User: The target is a type III secretion system chaperone from unclassified Verrucomicrobiota.

Target sequence: MLIEHFKDLLKELGENIGLPDLKSDNDGLCSLRFDDKVTLDFECQESTGALIISSILGALLPHEAKAFYPILLEANLLWGGTGGATIGVDPATLSVFLCYQEKIEGMEFLRFQELIKGFSDTALFWNQRLQQGPGGSDAKAPEISSSTEATSQAGGEALPPLGTTFA

Starting minibinder: NEEEERRRRMFRTLVRRYLERLGLSDEFKEKVERALERFDANQLESLLRLLIRRRRDGEMRGEEISEEDIIELVRDAEYVHEVDIPFN

Backbone model:
């Protein structure tokens, strides 16, 4: 029942993007790579009735990981930096995941499209942020507001522009 | 291209790091490494995700991932839909 609704959403997505054979595998999983930049992984979890969307944002270098943790925790604070998703780090690999879940029952295709767009934009933002290293936050250099340093050119906005709109 | 090869090397490294934590024999790990020589970046990324998901599910049931599980996930990782999705 829930997996059939998920399959219907994927079928409609496939028709919308020119992939008429788009479908989940037998386990309710589907992976889509967008613009050769972000991969979204969908899982219809029957036990909870949730659609889970996830993406690997990148990996932390071991010597940078500790400095990244507070940055990532702040992003999760009231979902202000993640647009309603959550960021986690796998301790075995230091890979960084963006994860989101929503009940699939009654989900309309428009909502599904909005989730894909918002999630993808958030994932791209954090993928780029991770590549800058935690020293990208050195744009917050010793001076408050960084008004005088070249680091002020770093565009020190910490929050993605996608805030509350997709979740 | 050069960026795709860098991405491929990254995910291959992450998969190796994951497998090192499992306490598998060096012989089996080498066998897996050889099987992955032909994987592109997308397939390696898919494998990493499947391994981490399997660990999540195994932890809920108190199960350790087996060599047979890993072989199955390597086969499953060959499927990634690559799309150019318009966001209108």
């Amino acid at each position: 029942m829930l997996i059939e609704h998920f399959k219907d959403l994927l079928k409609e997505l496939g028709e919308n993007i020119g992939l008429p054979d788009l479908k989940s595998d037998n386990d309710g999983l589907c992976s889509l790579r967008f613009d050769d930049k972000v991969t979204l992984d969908f899982e219809c979890q029957e036990s909870t009735g949730a659609l889970i969307i996830s993406s690997i944002l990148g990996a932390l270098l071991p010597h940078e990981a500790k400095a990244f943790y507070p940055i990532l925790l702040e992003a999760n604070l009231l979902w202000g930096g993640t647009g309603g998703a959550t960021i986690g780090v796998d301790p075995a690999t230091l890979s960084v995941f963006l994860c989101y879940q929503e009940k699939i029952e009654g989900m309309e295709f428009l909502r599904f499209q909005e989730l894909i767009k918002g999630f993808s934009d958030t994932a791209l933002f954090w993928n780029q942020r991770l590549q800058q290293g935690p020293g990208g936050s050195d744009a917050k250099a010793p001076e408050i507001s960084s008004s005088t340093e070249a680091t002020s050119q770093a565009g020190g906005e910490a929050l993605p522009p996608l805030g509350t709109t997709f979740a | 291209n050069e960026e795709e090869e860098r991405r491929r090397r990254m995910f291959r490294t992450l998969v190796r790091r994951y497998l090192e934590r499992l306490g598998l024999s060096d012989e089996f790990k080498e066998k897996v490494e050889r099987a992955l020589e032909r994987f592109d970046a997308n397939q390696l990324e898919s494998l990493l995700r499947l391994l981490i998901r399997r660990r999540r599910d195994g932890e809920m049931r108190g199960e350790e991932i087996s060599e047979e599980d890993i072989i199955e996930l390597v086969r499953d990782a060959e499927y990634v839909h690559e799309v150019d999705i318009p966001f209108n």

The complexes discussed here are modeled, and every binding outcome is a prediction rather than a measurement.

Which direction does binding move with R to Y at binder position 17, D to K at 84 and I to T at 85?

Expert: R17 hydrogen-bonds to the backbone of target T93, D84 sits near the like-charged target D35, and I85 rests against target I17 and F34. Predicted binding moves sharply downward. No reliable bound arrangement emerges, so the contacts cannot single out a cause.

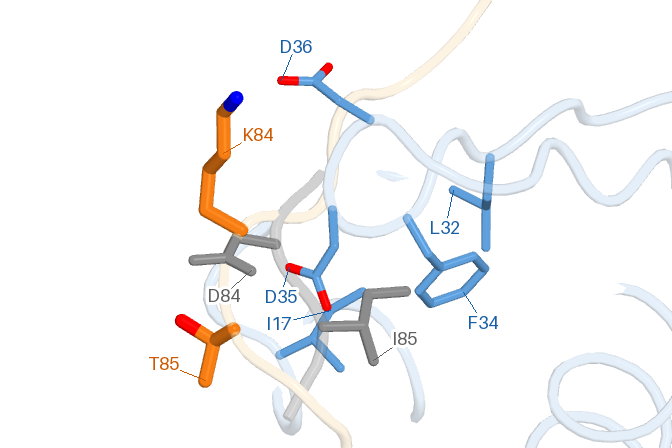
I to T at 85 and D to K at 84, with old side chains gray, new ones orange, and target residues including I17, F34 and D35 blue. Only one of the repeated predictions is pictured each time, with dashes for its possible hydrogen bonds; the text counts only contacts that most of the models share.

User: Any binding penalty from R to V at position 56?

Expert: R56, on the binder's third helix, forms a salt bridge with target E43. Yes, a large penalty is predicted, and the binder's placement becomes uncertain. Valine cannot pair with a carboxylate, which may explain the loss.

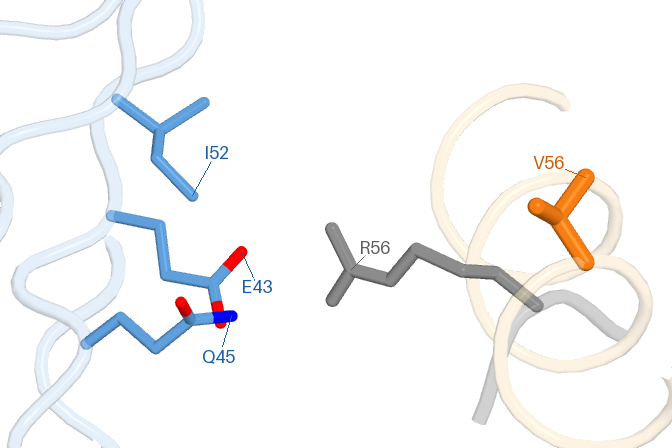
R to V at 56, near target E43, Q45 and I52.

User: With R to H at position 17, would the binder hold on more firmly?

Expert: R17, on the first helix, lies against target T93 and bonds to its backbone. No, the predicted hold is far weaker, with no dependable bound position. Histidine is shorter and probably cannot reproduce arginine's hydrogen bond.

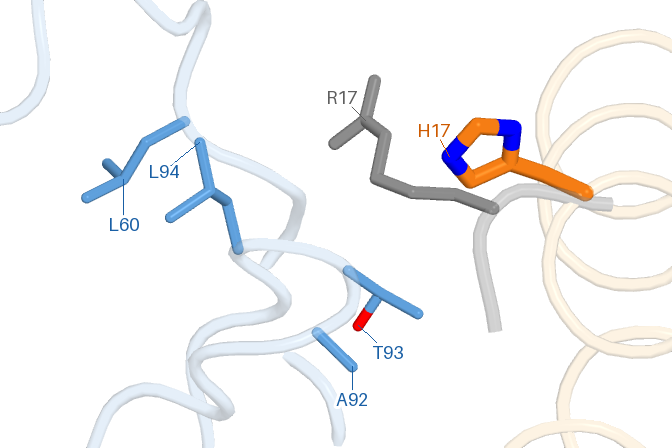
R to H at 17, near target L60, A92, T93 and L94.

User: Which way does binding go with R to K at position 49 and I to V at 85?

Expert: R49, on the third helix, hydrogen-bonds to target S31 and pairs with target D41, while loop residue I85 touches target I17 and F34. Predicted binding falls steeply. Both substitutions are conservative, yet the complex is too uncertain to show which matters. The starting design remains the baseline.

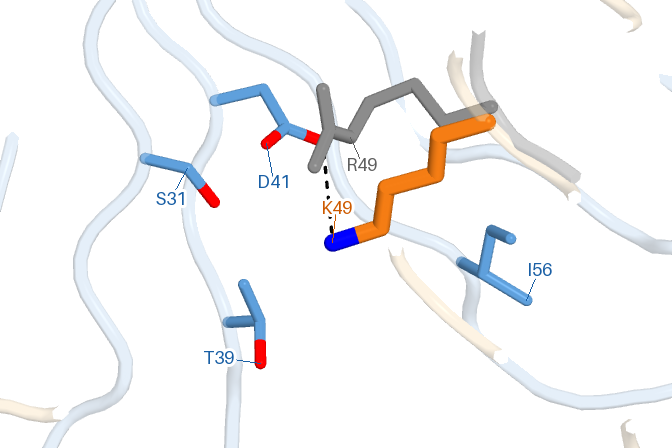
R to K at 49, near target S31, T39, D41 and I56.

User: Is there a penalty for Y to F at position 18?

Expert: Y18, on the first helix, leans on target T93. There is none; the prediction is a bonus, and this becomes the baseline. F18 keeps that contact. Binder M10 now meets target G58 and binder D84 bonds to the backbone of target D36, while binder H81 and V83 lose some contacts. The hydroxyl seems dispensable, though the contacts do not clearly explain the gain.

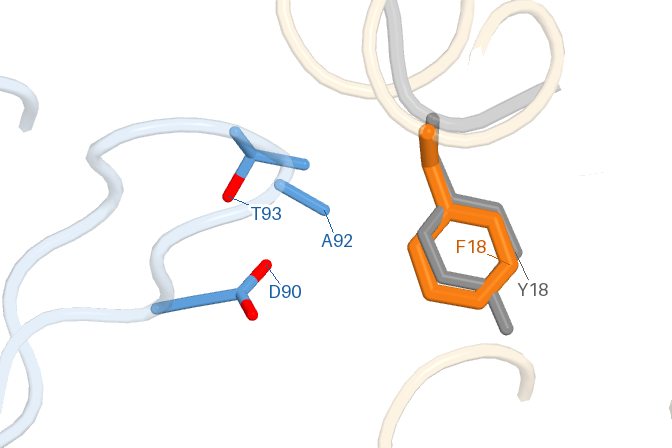
Y to F at 18, near target D90, A92 and T93.

User: Would the grip be firmer with R to F at position 49, R to L at 55 and E to D at 82?

Expert: R49 and R55 form salt bridges with target D41 and D90 respectively, while strand residue E82 only grazes the target. No, the modeled grip is much weaker. F49 still touches target D41, L55 has no lasting partner, and D82 brushes target R33. Removing both charge pairs is a plausible cause, though neither is tested alone.

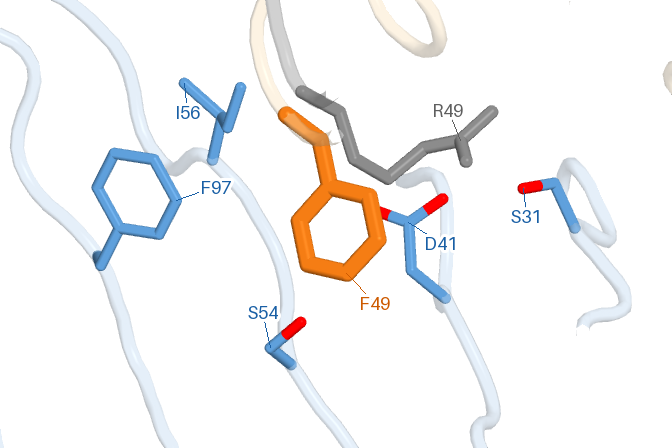
R to F at 49, near target D41, S54 and F97.

User: Where does binding move with R to H at position 49, I to F at 85 and F to K at 87?

Expert: R49 engages target S31 and D41. In the binder's tail, I85 nestles against target I17, L32 and F34, and F87 against residues including target F34 and I116. Predicted binding moves downward. H49 touches target D41 and F97 and hydrogen-bonds to target S54, but F85 keeps only target F34 and K87 finds no stable contact. The tail's lost hydrophobic packing and backbone bonds may account for the drop.

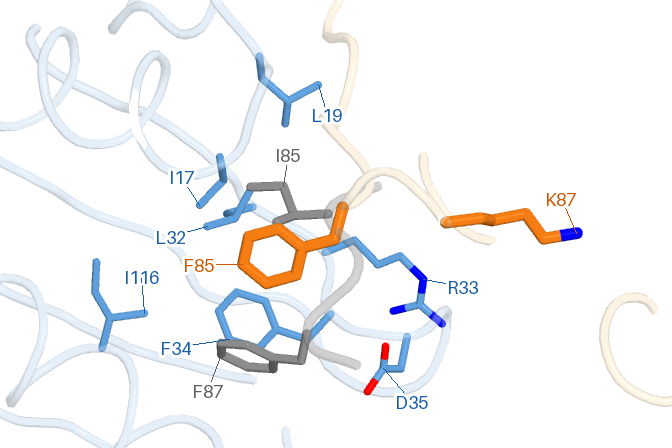
I to F at 85 and F to K at 87, near target I17, L32, F34 and I116.

User: Any cost to F to I at position 11, L to F at 14 and I to W at 85?

Expert: On the first helix, F11 touches target I56, and L14 touches target A59 and T93. I85 sits against target I17, L32 and F34. Yes, the predicted cost is heavy, and the binder cannot be placed reliably. All the replacements are hydrophobic, so shape may be the problem, but no single position can be blamed.

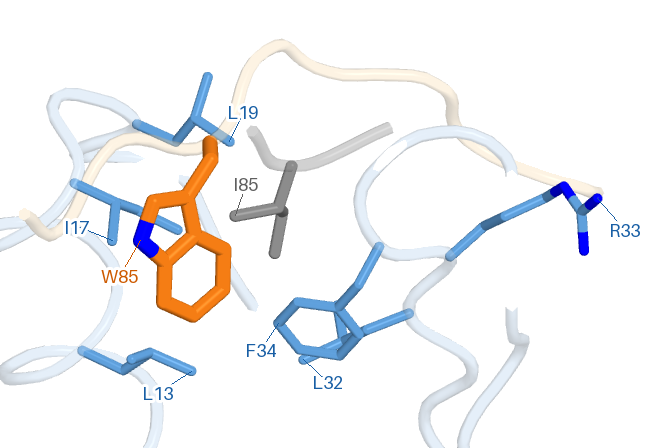
I to W at 85, overlaid on the earlier design's pose, near target I17, L32 and F34.

User: Would M to Y at position 10 give a firmer hold?

Expert: M10, on the first helix, rests on target G58. No, a far looser hold is expected. Y10 hydrogen-bonds to the backbone of target A59, but binder F11 leaves target I56 and binder R56 loses its bridge to target E43. The rigid ring may push the helices out of position.

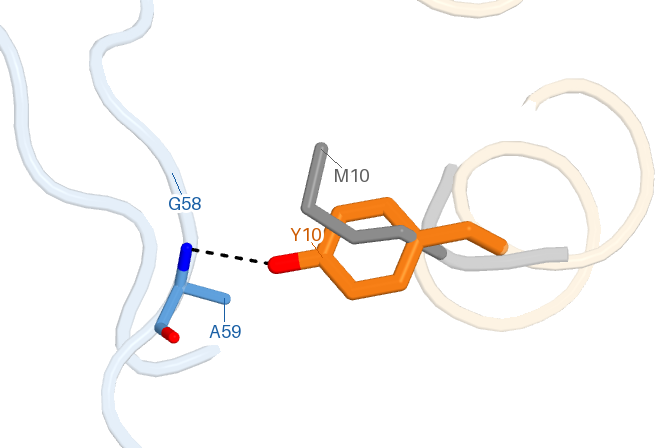
M to Y at 10, near target G58 and A59.

User: Which direction does binding take with E to K at position 78, Y to R at 79 and H to Y at 81?

Expert: In the baseline, loop residues E78 and Y79 and strand residue H81 have no consistent target partners. Predicted binding moves upward, making this the new baseline. The binder shifts, with K78 forming salt bridges to target D25 and D27, and R79 to target D21. Y81 settles against target D21, L22, C30 and L32, hydrogen-bonds to that target loop's backbone, and pairs its own backbone with target S31 and R33. Positive charges facing an acidic loop and a better anchored strand could both help, but their shares cannot be separated.

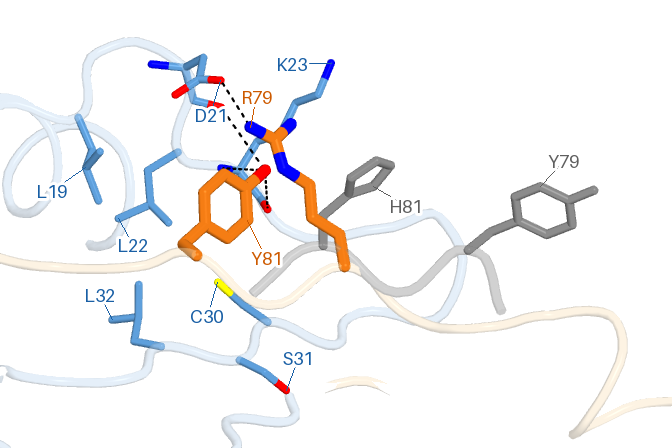
H to Y at 81 and Y to R at 79, with the old binder overlaid on the new pose, near target D21, L22, C30 and L32.

User: Does binding pay a penalty for E to I at both positions 45 and 82?

Expert: E45, on the third helix, hydrogen-bonds to target T39, and E82 lies near the like-charged target D36. Yes, the computed penalty is large. I45 only skims target T39 and I56, I82 rests on target R33, and binder K78 loses its salt bridges. Position 45 may need a polar group, although the paired substitution leaves that uncertain.

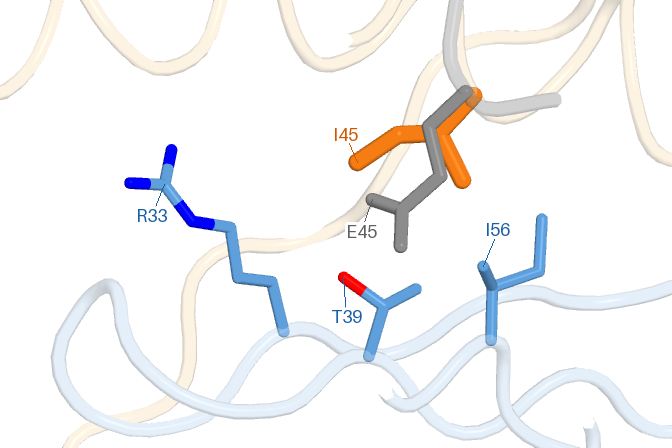
E to I at 45, near target R33, T39 and I56.

User: Would the binder hold more tightly with E to R at position 4 and R to H at 49?

Expert: E4, on the first helix, puts a negative charge near target D36. R49 pairs with target D41 and touches target F97. Yes, the predicted hold is tighter, and both substitutions join the baseline. R4 forms a salt bridge with target D36, plausibly turning repulsion into attraction. H49 keeps the packing and trades the salt bridge for a hydrogen bond to target S54. H49 also appears in an earlier, poorer design, so its own contribution is unresolved.

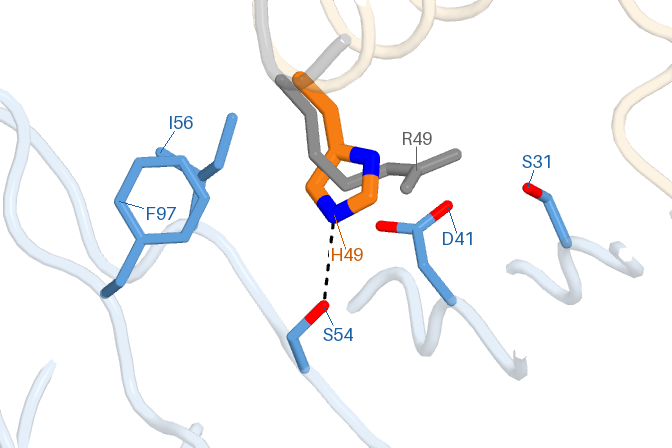
R to H at 49, near target D41, S54 and F97.

User: Which way does F to Q at position 87 move binding?

Expert: F87 now lies against target L13 and I116. Predicted binding stays about flat, and the baseline is kept. Q87 makes no lasting contact, but binder I85 gains packing with target F34 and a backbone bond to target D35, which may compensate.

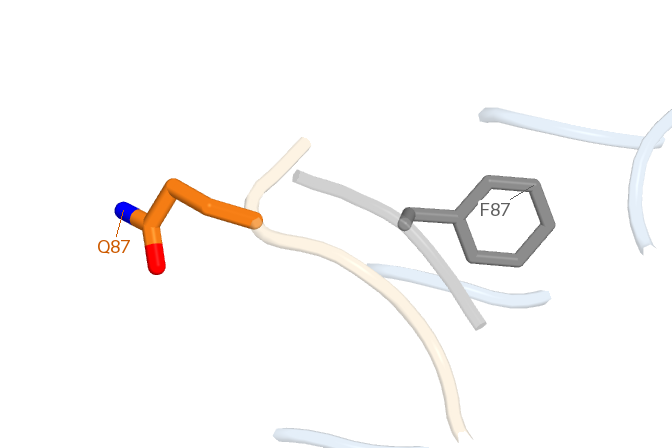
F to Q at 87, with the old binder overlaid on the new pose and no target residue close enough to draw.

User: Any penalty from R to F at position 53, E to K at 82 and D to E at 84?

Expert: R53, on the third helix, pairs with target E43, while E82 and D84 hardly reach the target. The prediction shows no real penalty and no bonus either, so the baseline stands. F53 lies against target S54 and F97, and K82 and E84 remain peripheral. The new aromatic packing may offset the lost salt bridge.

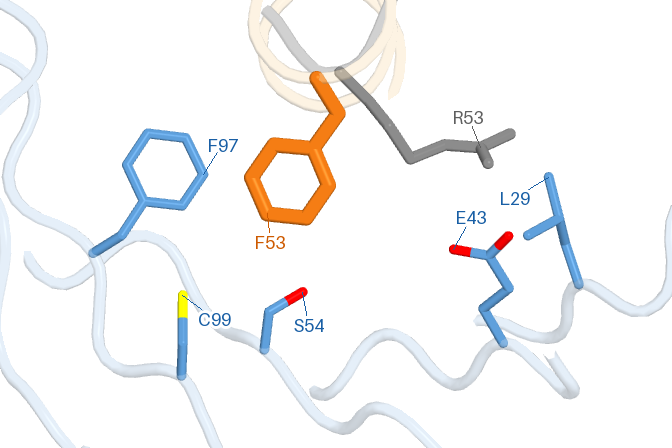
R to F at 53, near target E43, S54 and F97.

User: Would V to A at position 80 and D to L at 84 strengthen the hold?

Expert: V80, just before the binder's strand, touches target S31, and D84 brushes target D35. No, the modeled hold is far weaker. A80 loses the contact, L84 only grazes target R33 and D36, and binder K78 loses its bridge to target D27. Valine may steady this loop, or leucine may be poorly suited to such charged surroundings.

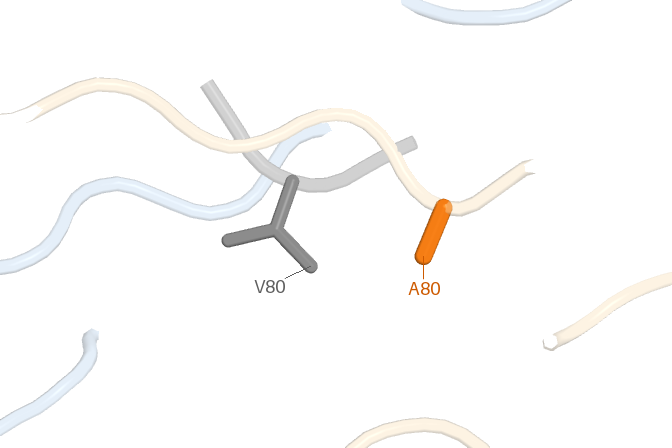
V to A at 80, with the old binder overlaid on the new pose and no target residue close enough to draw.

User: Which design is best overall, and what does this target want from a binder?

Expert: The best carries E to R at 4, Y to F at 18, R to H at 49, E to K at 78, Y to R at 79 and H to Y at 81. It is predicted to bind far better than the start, with a confidently modeled interface.

Final sequence: NEERERRRRMFRTLVRRFLERLGLSDEFKEKVERALERFDANQLESLLHLLIRRRRDGEMRGEEISEEDIIELVRDAKRVYEVDIPFN

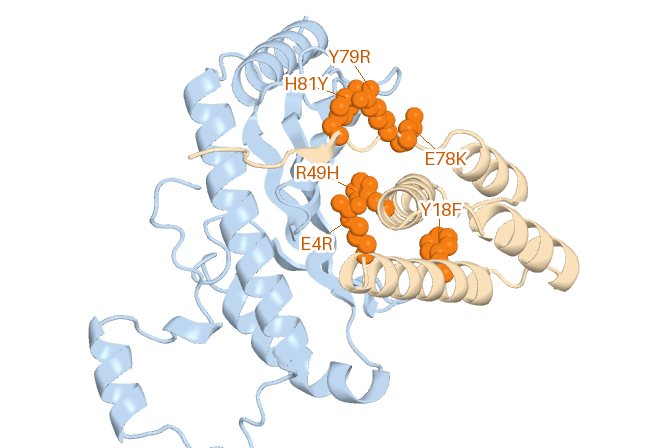
The final complex, with the target pale blue, the binder pale orange and side chains that differ from the start as orange spheres.

The predictions favor positive binder residues facing the target's acids: R4 at D36, R55 at D90, K78 at D25 and D27, and R79 at D21. They favor hydrophobic helix residues, with F11 and L48 on target I56, L14 on target A59, F18 on target T93 and I52 on target F97. Around these, polar R17, E45 and H49 hydrogen-bond to target T93, T39 and S54 respectively. The binder's strand pairs with the backbone of target S31, R33 and D35, supported by aromatic Y81 and compact, hydrophobic V80 and V83.

The predictions argue against histidine at 17, tyrosine at 10 and valine at 56, each very costly alone. Designs with hydrophobic replacements at 45, 49 or 55, alanine at 80 or a substitute for I85 also fare poorly, though always alongside other changes. Binder positions 53 and 87 look more tolerant, accepting phenylalanine and glutamine respectively with little predicted change.